Interviewer: The starting design is a 63-residue minibinder: MNVVEFRLDDDDAEALLELADLMREFAEEQGLDEVTITLESPGRRLTIRVADGDVLVEVTDRD

Its target is an ANTAR domain-containing protein from Micrococcaceae: MAQSPAGRRIRSVLGIPLSADGQARAVLTLSMGRPDAFTEEAIYAAETFAGQASKIIRPALRIAEFKDVAENLQAALAHRTVIDTALGVVMAQNHRGHNAASAILRRAASARNVRLRDAAASVVASVSRQSDPWRVEPLTSRQPR

Co-folded model of the target and the binder:
Amino acid sequence: MAQSPAGRRIRSVLGIPLSADGQARAVLTLSMGRPDAFTEEAIYAAETFAGQASKIIRPALRIAEFKDVAENLQAALAHRTVIDTALGVVMAQNHRGHNAASAILRRAASARNVRLRDAAASVVASVSRQSDPWRVEPLTSRQPR
Amino acid sequence: MNVVEFRLDDDDAEALLELADLMREFAEEQGLDEVTITLESPGRRLTIRVADGDVLVEVTDRD
């Protein structure tokens, strides 16, 4: 089944409210390109995930409510793209999963007394000398330059 | 404002990254095409969307 970049062919949507505090509301939305994709088992898994996400929502929500939080979050996620690329390299080189690769990168940054982003940028720079674009759309809202 | 160069605290950035990682892992485990968390607060809406392993963040002002 072909799927366009514009999100065409979404046939099933499930929305689950997340626990939020105070003046904020949070909703988890899941989409799949097949009709009737959300079986009882899938709904149970989604509700279990919603519980996990709710535990993390409070810190993320505070980030969103502070002044210029949107710009801070976009900047952090732009740095995350470099970190994700570095994690991919670390995963391939060490045959480890994402979480283990993250731990390896964090330890390397700490051992070198640099920020995680700096360690990640070093890793990406070593492979980026091949001039290979690896990302299509890093962020929806870009920071002005 | 020409360039906004700003960093979250490491703890704040870690929480956001952990949430995005959990969303990505869940999407992979369940075969989902897209996982989105929308956070609404007074005056703002933050959307975190994971699709095809990419994380997209959209912030809009609310009326």
């Amino acid at each position: 089944m072909a799927q366009s970049p514009a999100g065409r062919r979404i046939r099933s949507v499930l929305g689950i409210p997340l626990s939020a505090d105070g003046q904020a509301r949070a909703v988890l939305t899941l989409s799949m390109g097949r009709p009737d994709a959300f079986t009882e088992e899938a709904i149970y898994a989604a509700e279990t995930f919603a519980g996990q996400a709710s535990k993390i929502i409070r810190p993320a929500l505070r980030i969103a409510e502070f002044k210029d939080v949107a710009e801070n979050l976009q900047a952090a996620l732009a740095h995350r793209t470099v970190i994700d690329t570095a994690l991919g390299v670390v995963m391939a080189q060490n045959h480890r999963g994402h979480n283990a690769a993250s731990a390896i990168l964090r330890r390397a940054a700490s051992a070198r007394n640099v920020r995680l982003r700096d360690a990640a940028a070093s890793v990406v720079a070593s492979v980026s000398r091949q001039s290979d674009p690896w990302r299509v759309e890093p962020l929806t809202s870009r920071q002005p330059r | 404002m020409n360039v906004v160069e700003f960093r979250l605290d490491d703890d704040d950035a870690e929480a956001l990254l952990e949430l995005a990682d959990l969303m990505r892992e869940f999407a992979e485990e369940q075969g989902l095409d897209e996982v989105t968390i929308t956070l609404e607060s007074p005056g703002r809406r933050l959307t975190i969307r994971v699709a095809d392993g990419d994380v997209l963040v959209e912030v809009t002002d609310r009326d």

How does the binder sit?

Designer: Its first strand pairs, backbone to backbone, with the target strand from Arg25 to Ser31. Its helix lays Leu19, Leu22, Met23 and Phe26 against a hydrophobic surface around target Phe49 and Ile57, while its third strand meets target Ala70, Leu73 and Leu77. All structures and binding effects here are computed, not measured.

Interviewer: Is binding gained or reduced with the binder substitutions R24K+E34R+T36R+L46M?

Designer: Neither; predicted binding is about the same. The new arginines keep the strand pairing, and Met46 reaches target Ile63 and Ala64. However, Lys24 lacks the old salt bridge to target Asp84, and the pose shifts, with some packing lost. Gains and losses may cancel. The starting design remains our reference for comparison.

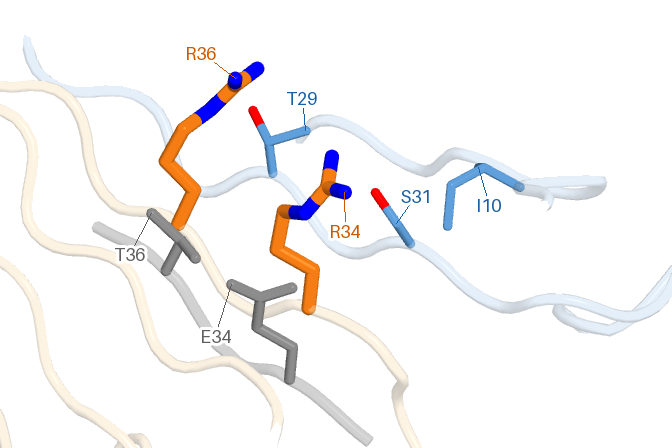
E34R+T36R near target Ile10, Thr29 and Ser31, with old side chains gray, new ones orange and target residues blue. The close-ups each come from a single predicted structure, whose polar contacts are dashed; the description keeps to bonds found in a majority of the models.

Interviewer: Should I expect D33E+T36S to boost binding?

Designer: No, expect little change. Glu33 touches target Ile10 but gives up a hydrogen bond to target Gly33. Both positions retain their backbone pairing, which may be why the swaps are tolerated.

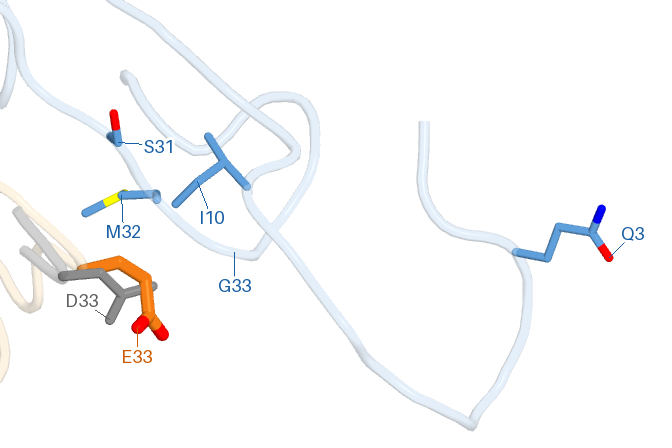
D33E beside target Ile10, Ser31, Met32 and Gly33.

Interviewer: Explain what D12A+L32Y does to binding.

Designer: It enhances predicted binding, and this mutant becomes the reference. The pose shifts: Ala12 meets target Ala60 and Val69 where aspartate met Ile63, and binder Ala13 gains target Leu73. Tyr32 keeps leucine's partners, target Leu30, Met32 and Phe38. Removing a charge from a nonpolar surface could help, as could the broader ring, but their effects cannot be separated.

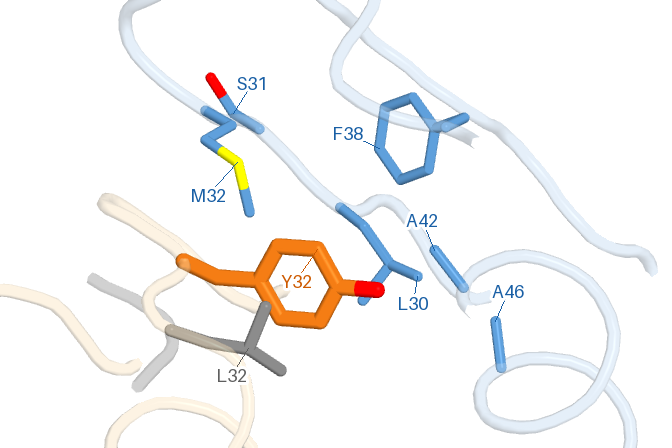
L32Y among target Leu30, Met32 and Phe38.

Interviewer: Is binding gained or reduced with L22F+E34N?

Designer: Reduced, in the prediction. Phe22 keeps target Phe49 and adds Ile56, while Asn34 still pairs with target Ser31. Binder Ala13 loses target Leu73, but the local contacts do not explain the decline.

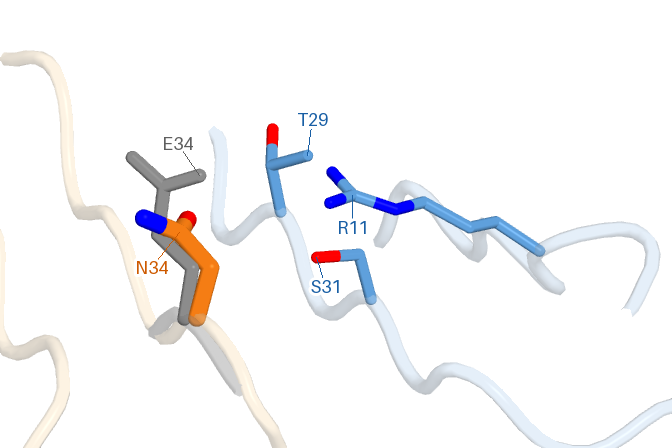
E34N near target Arg11, Thr29 and Ser31.

Interviewer: Should I expect F6R+L22E+L39A+D54E to boost binding?

Designer: No, expect about the same. Arg6 loses phenylalanine's contact with target Leu116, Glu22 still rests on target Phe49, and position 54 stays off the interface. Ala39 keeps target Ala26 and Leu61 but no longer reaches Ile57 or Phe66. Why the thinner packing has no net cost is unclear.

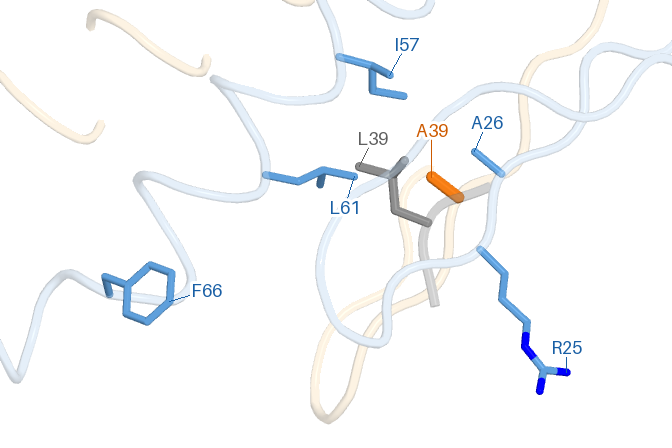
L39A facing target Ala26, Ile57, Leu61 and Phe66.

Interviewer: Explain what E14I+L19P+R24F+V59P does to binding.

Designer: It severely impairs predicted binding. Pro19 loses target Ala53, Pro59 still meets target Ala70, and neither Ile14 nor Phe24 finds a lasting partner. The likelier problem is the backbone: proline lacks an amide hydrogen and restricts geometry, and here it enters both a helix and a strand.

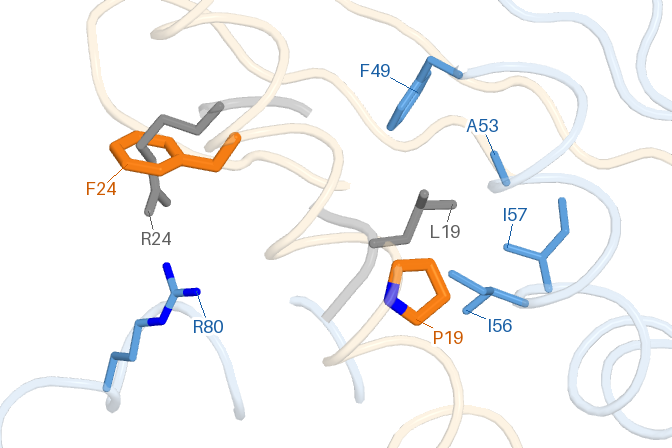
L19P+R24F with target Ala53, Ile56, Ile57 and Arg80.

Interviewer: Is binding gained or reduced with V4A+D9T+E25R+T38V?

Designer: Gained, as modelled, so all four enter the reference. Thr9 settles against target Asp68 and Val69, where aspartate had no stable contact. A neutral side chain plausibly sits more easily beside that acidic residue. Val38, a good strand former, keeps the backbone bond to target Val27, while positions 4 and 25 stay off the target. Any of them could contribute.

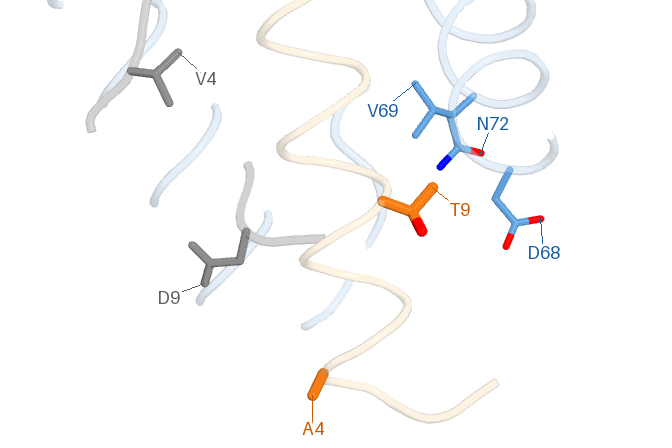
D9T+V4A with target Asp68, Val69 and Asn72, the old binder overlaid on the new pose.

Interviewer: Should I expect V38A+P42W to boost binding?

Designer: No, expect a decline. Ala38 still pairs with target Val27 and Trp42 still meets target Gln23, but binder Arg44 and Val57 lose target Lys67 and Leu77, respectively. Replacing a strand-favoring valine and a rigid loop proline may loosen the sheet.

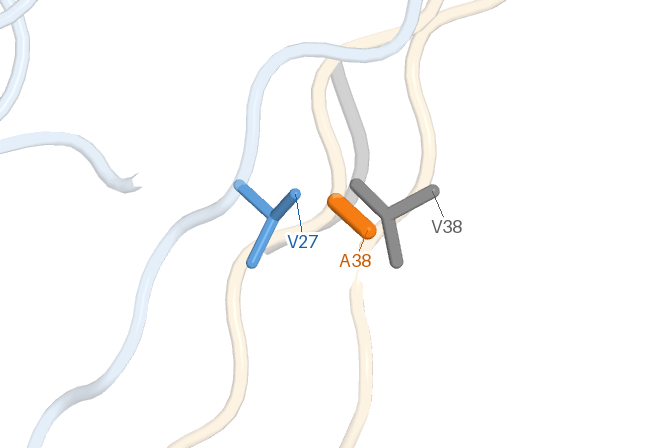
V38A opposite target Val27.

Interviewer: Explain what E14Q+F26I does to binding.

Designer: It leaves predicted binding essentially unchanged. Position 14 is marginal to the interface either way. Ile26 retains target Phe49 but loses Leu30, Ala45 and Ala46, suggesting that a smaller hydrophobic side chain can suffice here.

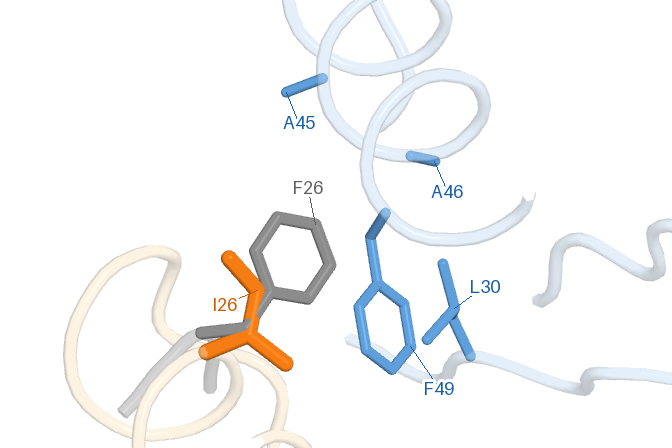
F26I beside target Leu30, Ala45, Ala46 and Phe49.

Interviewer: Is binding gained or reduced with V3I+L8E+A12L+R24Y?

Designer: The prediction is reduced binding. Leu12 meets target Ala60 and Val69 as alanine did, but binder Leu16 loses that same Ala60, perhaps through crowding. Glu8 brings a charge against nonpolar target Ile63, another possible cost. Ile3 and Tyr24 make no lasting contact.

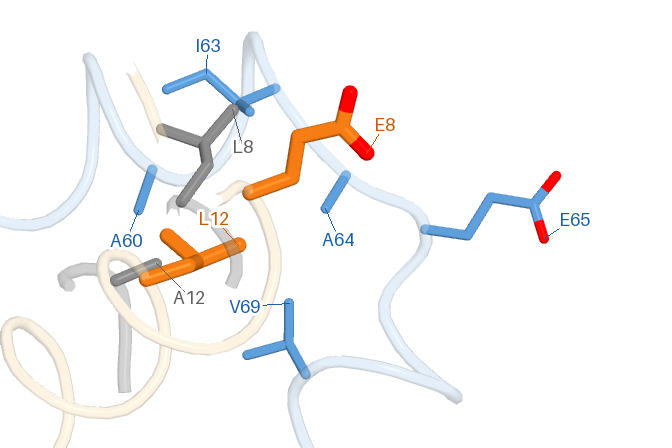
A12L+L8E near target Ala60, Ile63 and Val69.

Interviewer: Should I expect D21Q+V59S to boost binding?

Designer: No, expect no real change. Gln21 gives up the salt bridge to target Arg80. Ser59 only grazes the target, where valine rested on its Ala70 and Gln74. Neither interaction appears essential.

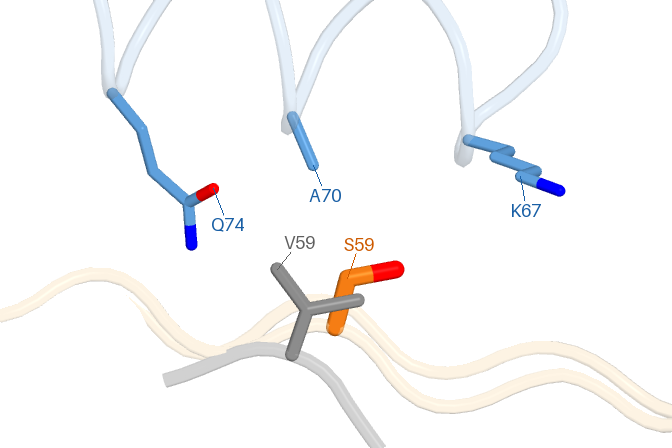
V59S near target Lys67, Ala70 and Gln74.

Interviewer: Explain what G31A+E34R does to binding.

Designer: It leaves computed binding about where it was. Position 31 still just brushes target Met32. Position 34 bonds to target Ser31 through its backbone, which survives the charge reversal.

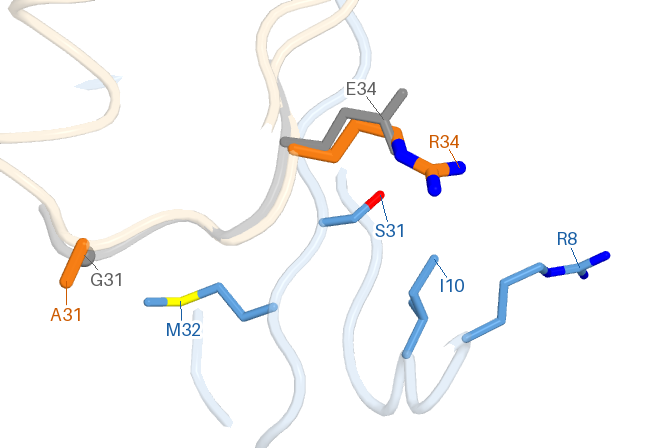
E34R+G31A near target Arg8, Ile10, Ser31 and Met32.

Interviewer: Is binding gained or reduced with F6R+E18L?

Designer: Gained, by prediction, and this mutant becomes the reference. Neither new side chain holds onto the target, and Phe6's contact with target Arg115 disappears. Elsewhere, binder Met1, Ala12 and Leu16 gain target Asp68, Ile63 and Ile57, respectively. The benefit may be indirect, through a better seated helix. F6R also appears in an earlier neutral mutant, so it cannot simply take the credit.

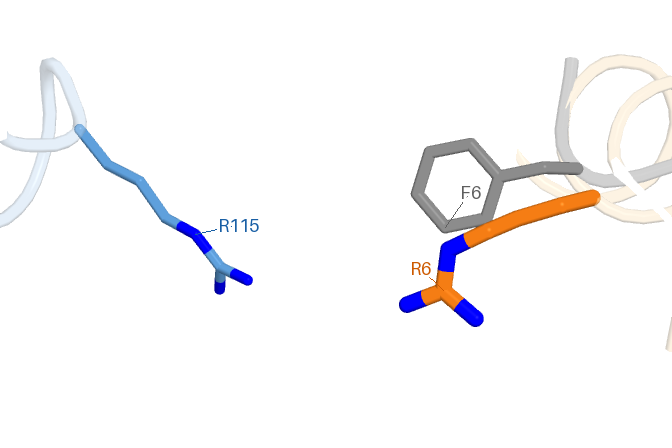
F6R with target Arg115.

Interviewer: Should I expect D10P+F26Y to boost binding?

Designer: No, a decline is likely. Pro10 removes a hydrogen bond to target Asn72 and may distort the helix. Tyr26 hydrogen-bonds to the backbone of target Ala46 but loses packing against it and Ala45, so a hydroxyl may suit this nonpolar patch poorly.

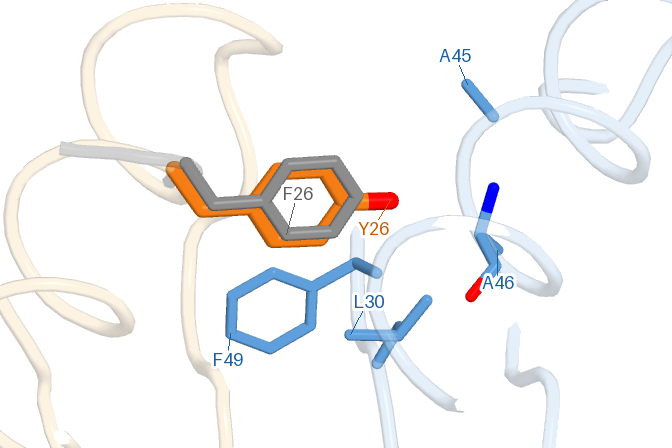
F26Y among target Leu30, Ala45, Ala46 and Phe49.

Interviewer: Explain what D21A+L22E+S41A+E58T does to binding.

Designer: It impairs modelled binding. Ala41 adds target Ala24, and positions 22 and 58 keep their contacts, but Ala21 loses the bridge to target Arg80. Binder Ala12, Leu16 and Leu17 also shed packing. Earlier mutants tolerate L22E or loss of that bridge, so the combination may be what unsettles the helix.

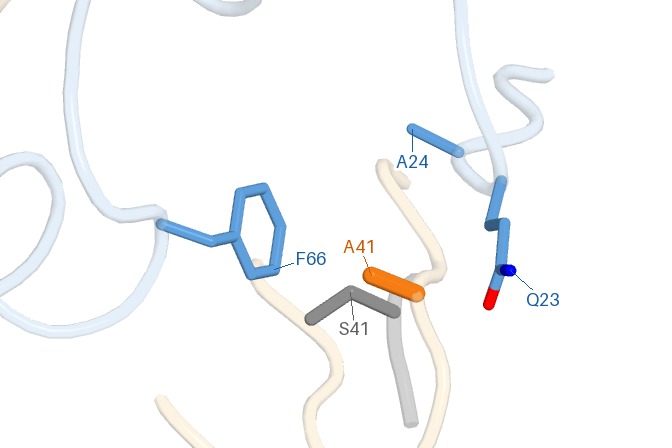
S41A beside target Gln23, Ala24 and Phe66.

Interviewer: Is binding gained or reduced with Y32E+D33N+R44Q+L46Y?

Designer: Greatly reduced, in the prediction. Glu32 abandons the hydrophobic cluster of target Leu30, Met32 and Phe38. Asn33 loses the salt bridge to target Arg11 and hydrogen bonds to target Ser31 and Gly33. Gln44 loses target Phe66, Lys67 and the Glu71 salt bridge, while Tyr46 keeps target Ala70 but loses Phe66 and Leu73. Weakening separate anchors together probably explains the size of the drop.

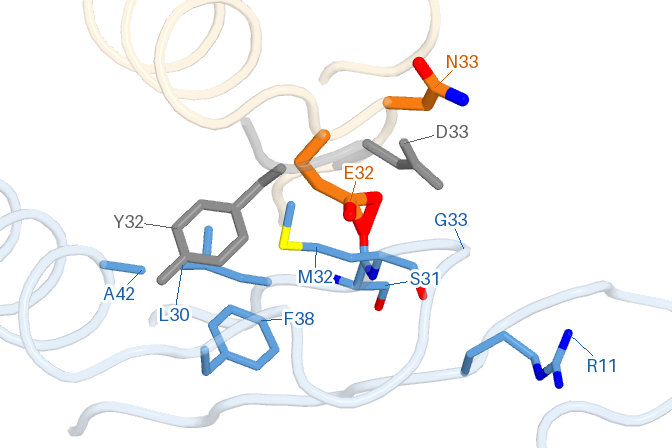
Y32E+D33N near target Arg11, Leu30, Ser31, Met32 and Phe38.

Interviewer: Should I expect A12K+L17E to boost binding?

Designer: No, expect a decline. Lys12 forms a salt bridge with target Glu65 but approaches the like-charged target Arg62. Glu17 bridges to target Arg80 but sacrifices leucine's packing against target Leu73, Ala76 and Leu77. The new charge pairs apparently cannot repay the lost hydrophobic contact.

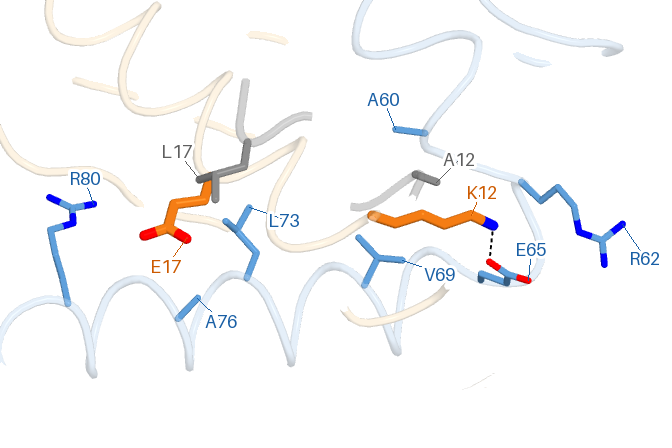
A12K+L17E with target Arg62, Glu65, Leu73 and Arg80.

Interviewer: Explain what T9F+D10S+Y32N+I48V does to binding.

Designer: It weakens predicted binding. Phe9 leaves threonine's site on target Asp68, Val69 and Asn72, and Ser10 drops the hydrogen bond to that asparagine. Asn32 only skims the cluster tyrosine covered, and the shorter Val48 scarcely reaches target Leu73. Every substitution loses contact, so the blame may be shared.

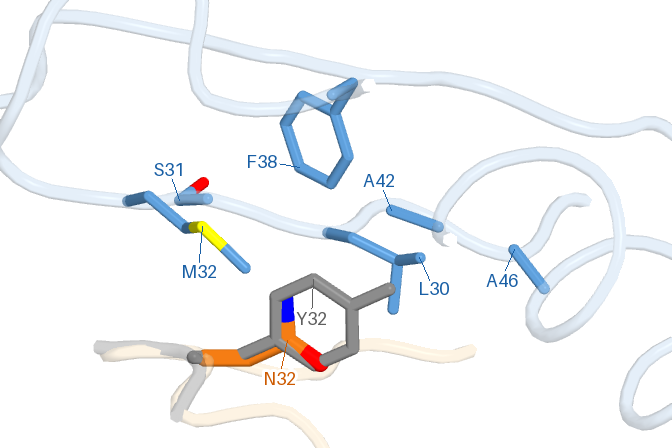
Y32N facing target Leu30, Ser31, Met32 and Phe38.

Interviewer: Is binding gained or reduced with L8F+L17F+L39R+E40Q?

Designer: Reduced, as computed. Phe17 retains only target Leu77, suggesting that a ring fits less well than leucine. Arg39 trades target Ile57 and Phe66 for Ala24 and Leu61, bringing charge into nonpolar surroundings. Phe8 remains peripheral, and Gln40 keeps its backbone bond to target Arg25.

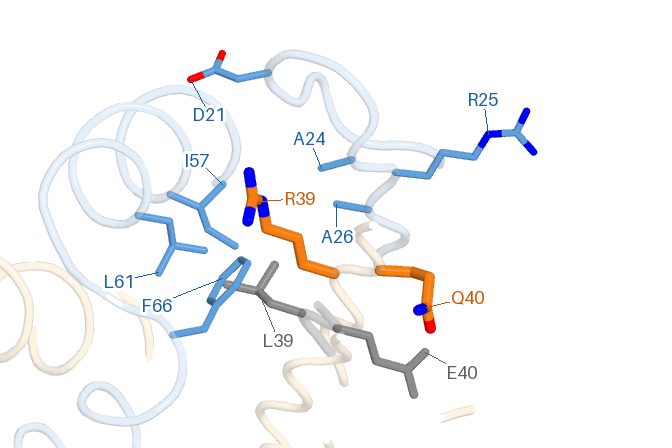
L39R+E40Q near target Ala24, Arg25, Ile57, Leu61 and Phe66.

Interviewer: Which design comes out best overall?

Designer: The one carrying D12A+L32Y, V4A+D9T+E25R+T38V and F6R+E18L. It is predicted to bind far better than the start, with a confidently modelled interface. Its sequence is: MNVAERRLTDDAAEALLLLADLMRRFAEEQGYDEVTIVLESPGRRLTIRVADGDVLVEVTDRD

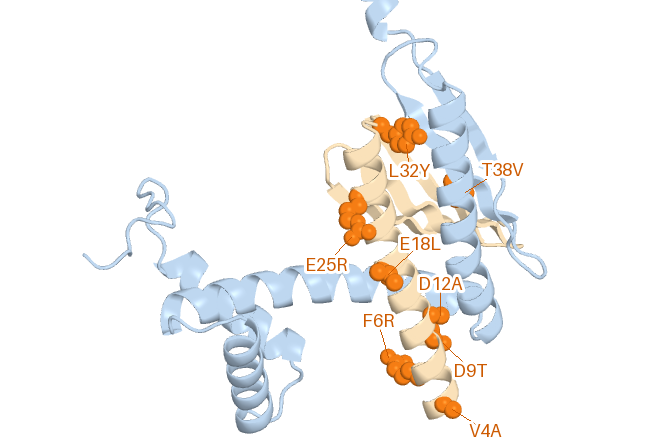
The final complex, with the target pale blue, the binder pale orange and side chains that differ from the start as orange spheres.

Interviewer: What does this target want from a binder?

Designer: The predictions favor backbone pairing from binder positions 33 to 40 along the target strand, flanked by hydrophobic packing. That includes binder Tyr32 on target Leu30, Met32 and Phe38, a nonpolar residue at 26 against target Phe49, and binder Leu16 and Leu19 around target Ile57. Binder Leu17, Leu46 and Ile48 gather around target Leu73.

They also favor small, uncharged side chains at binder positions 9 and 12, near target Val69, and keeping binder Asp33 and Arg44 opposite target Arg11 and Glu71. Binder positions 36 and 59 can accept serine.

Because the substitutions come in groups, these individual preferences are inferences. With that caution, the predictions argue against new prolines in the helix or strands, bulk at 9 or 12, glutamate or asparagine at 32, and trading well-fitted hydrophobic packing for a salt bridge.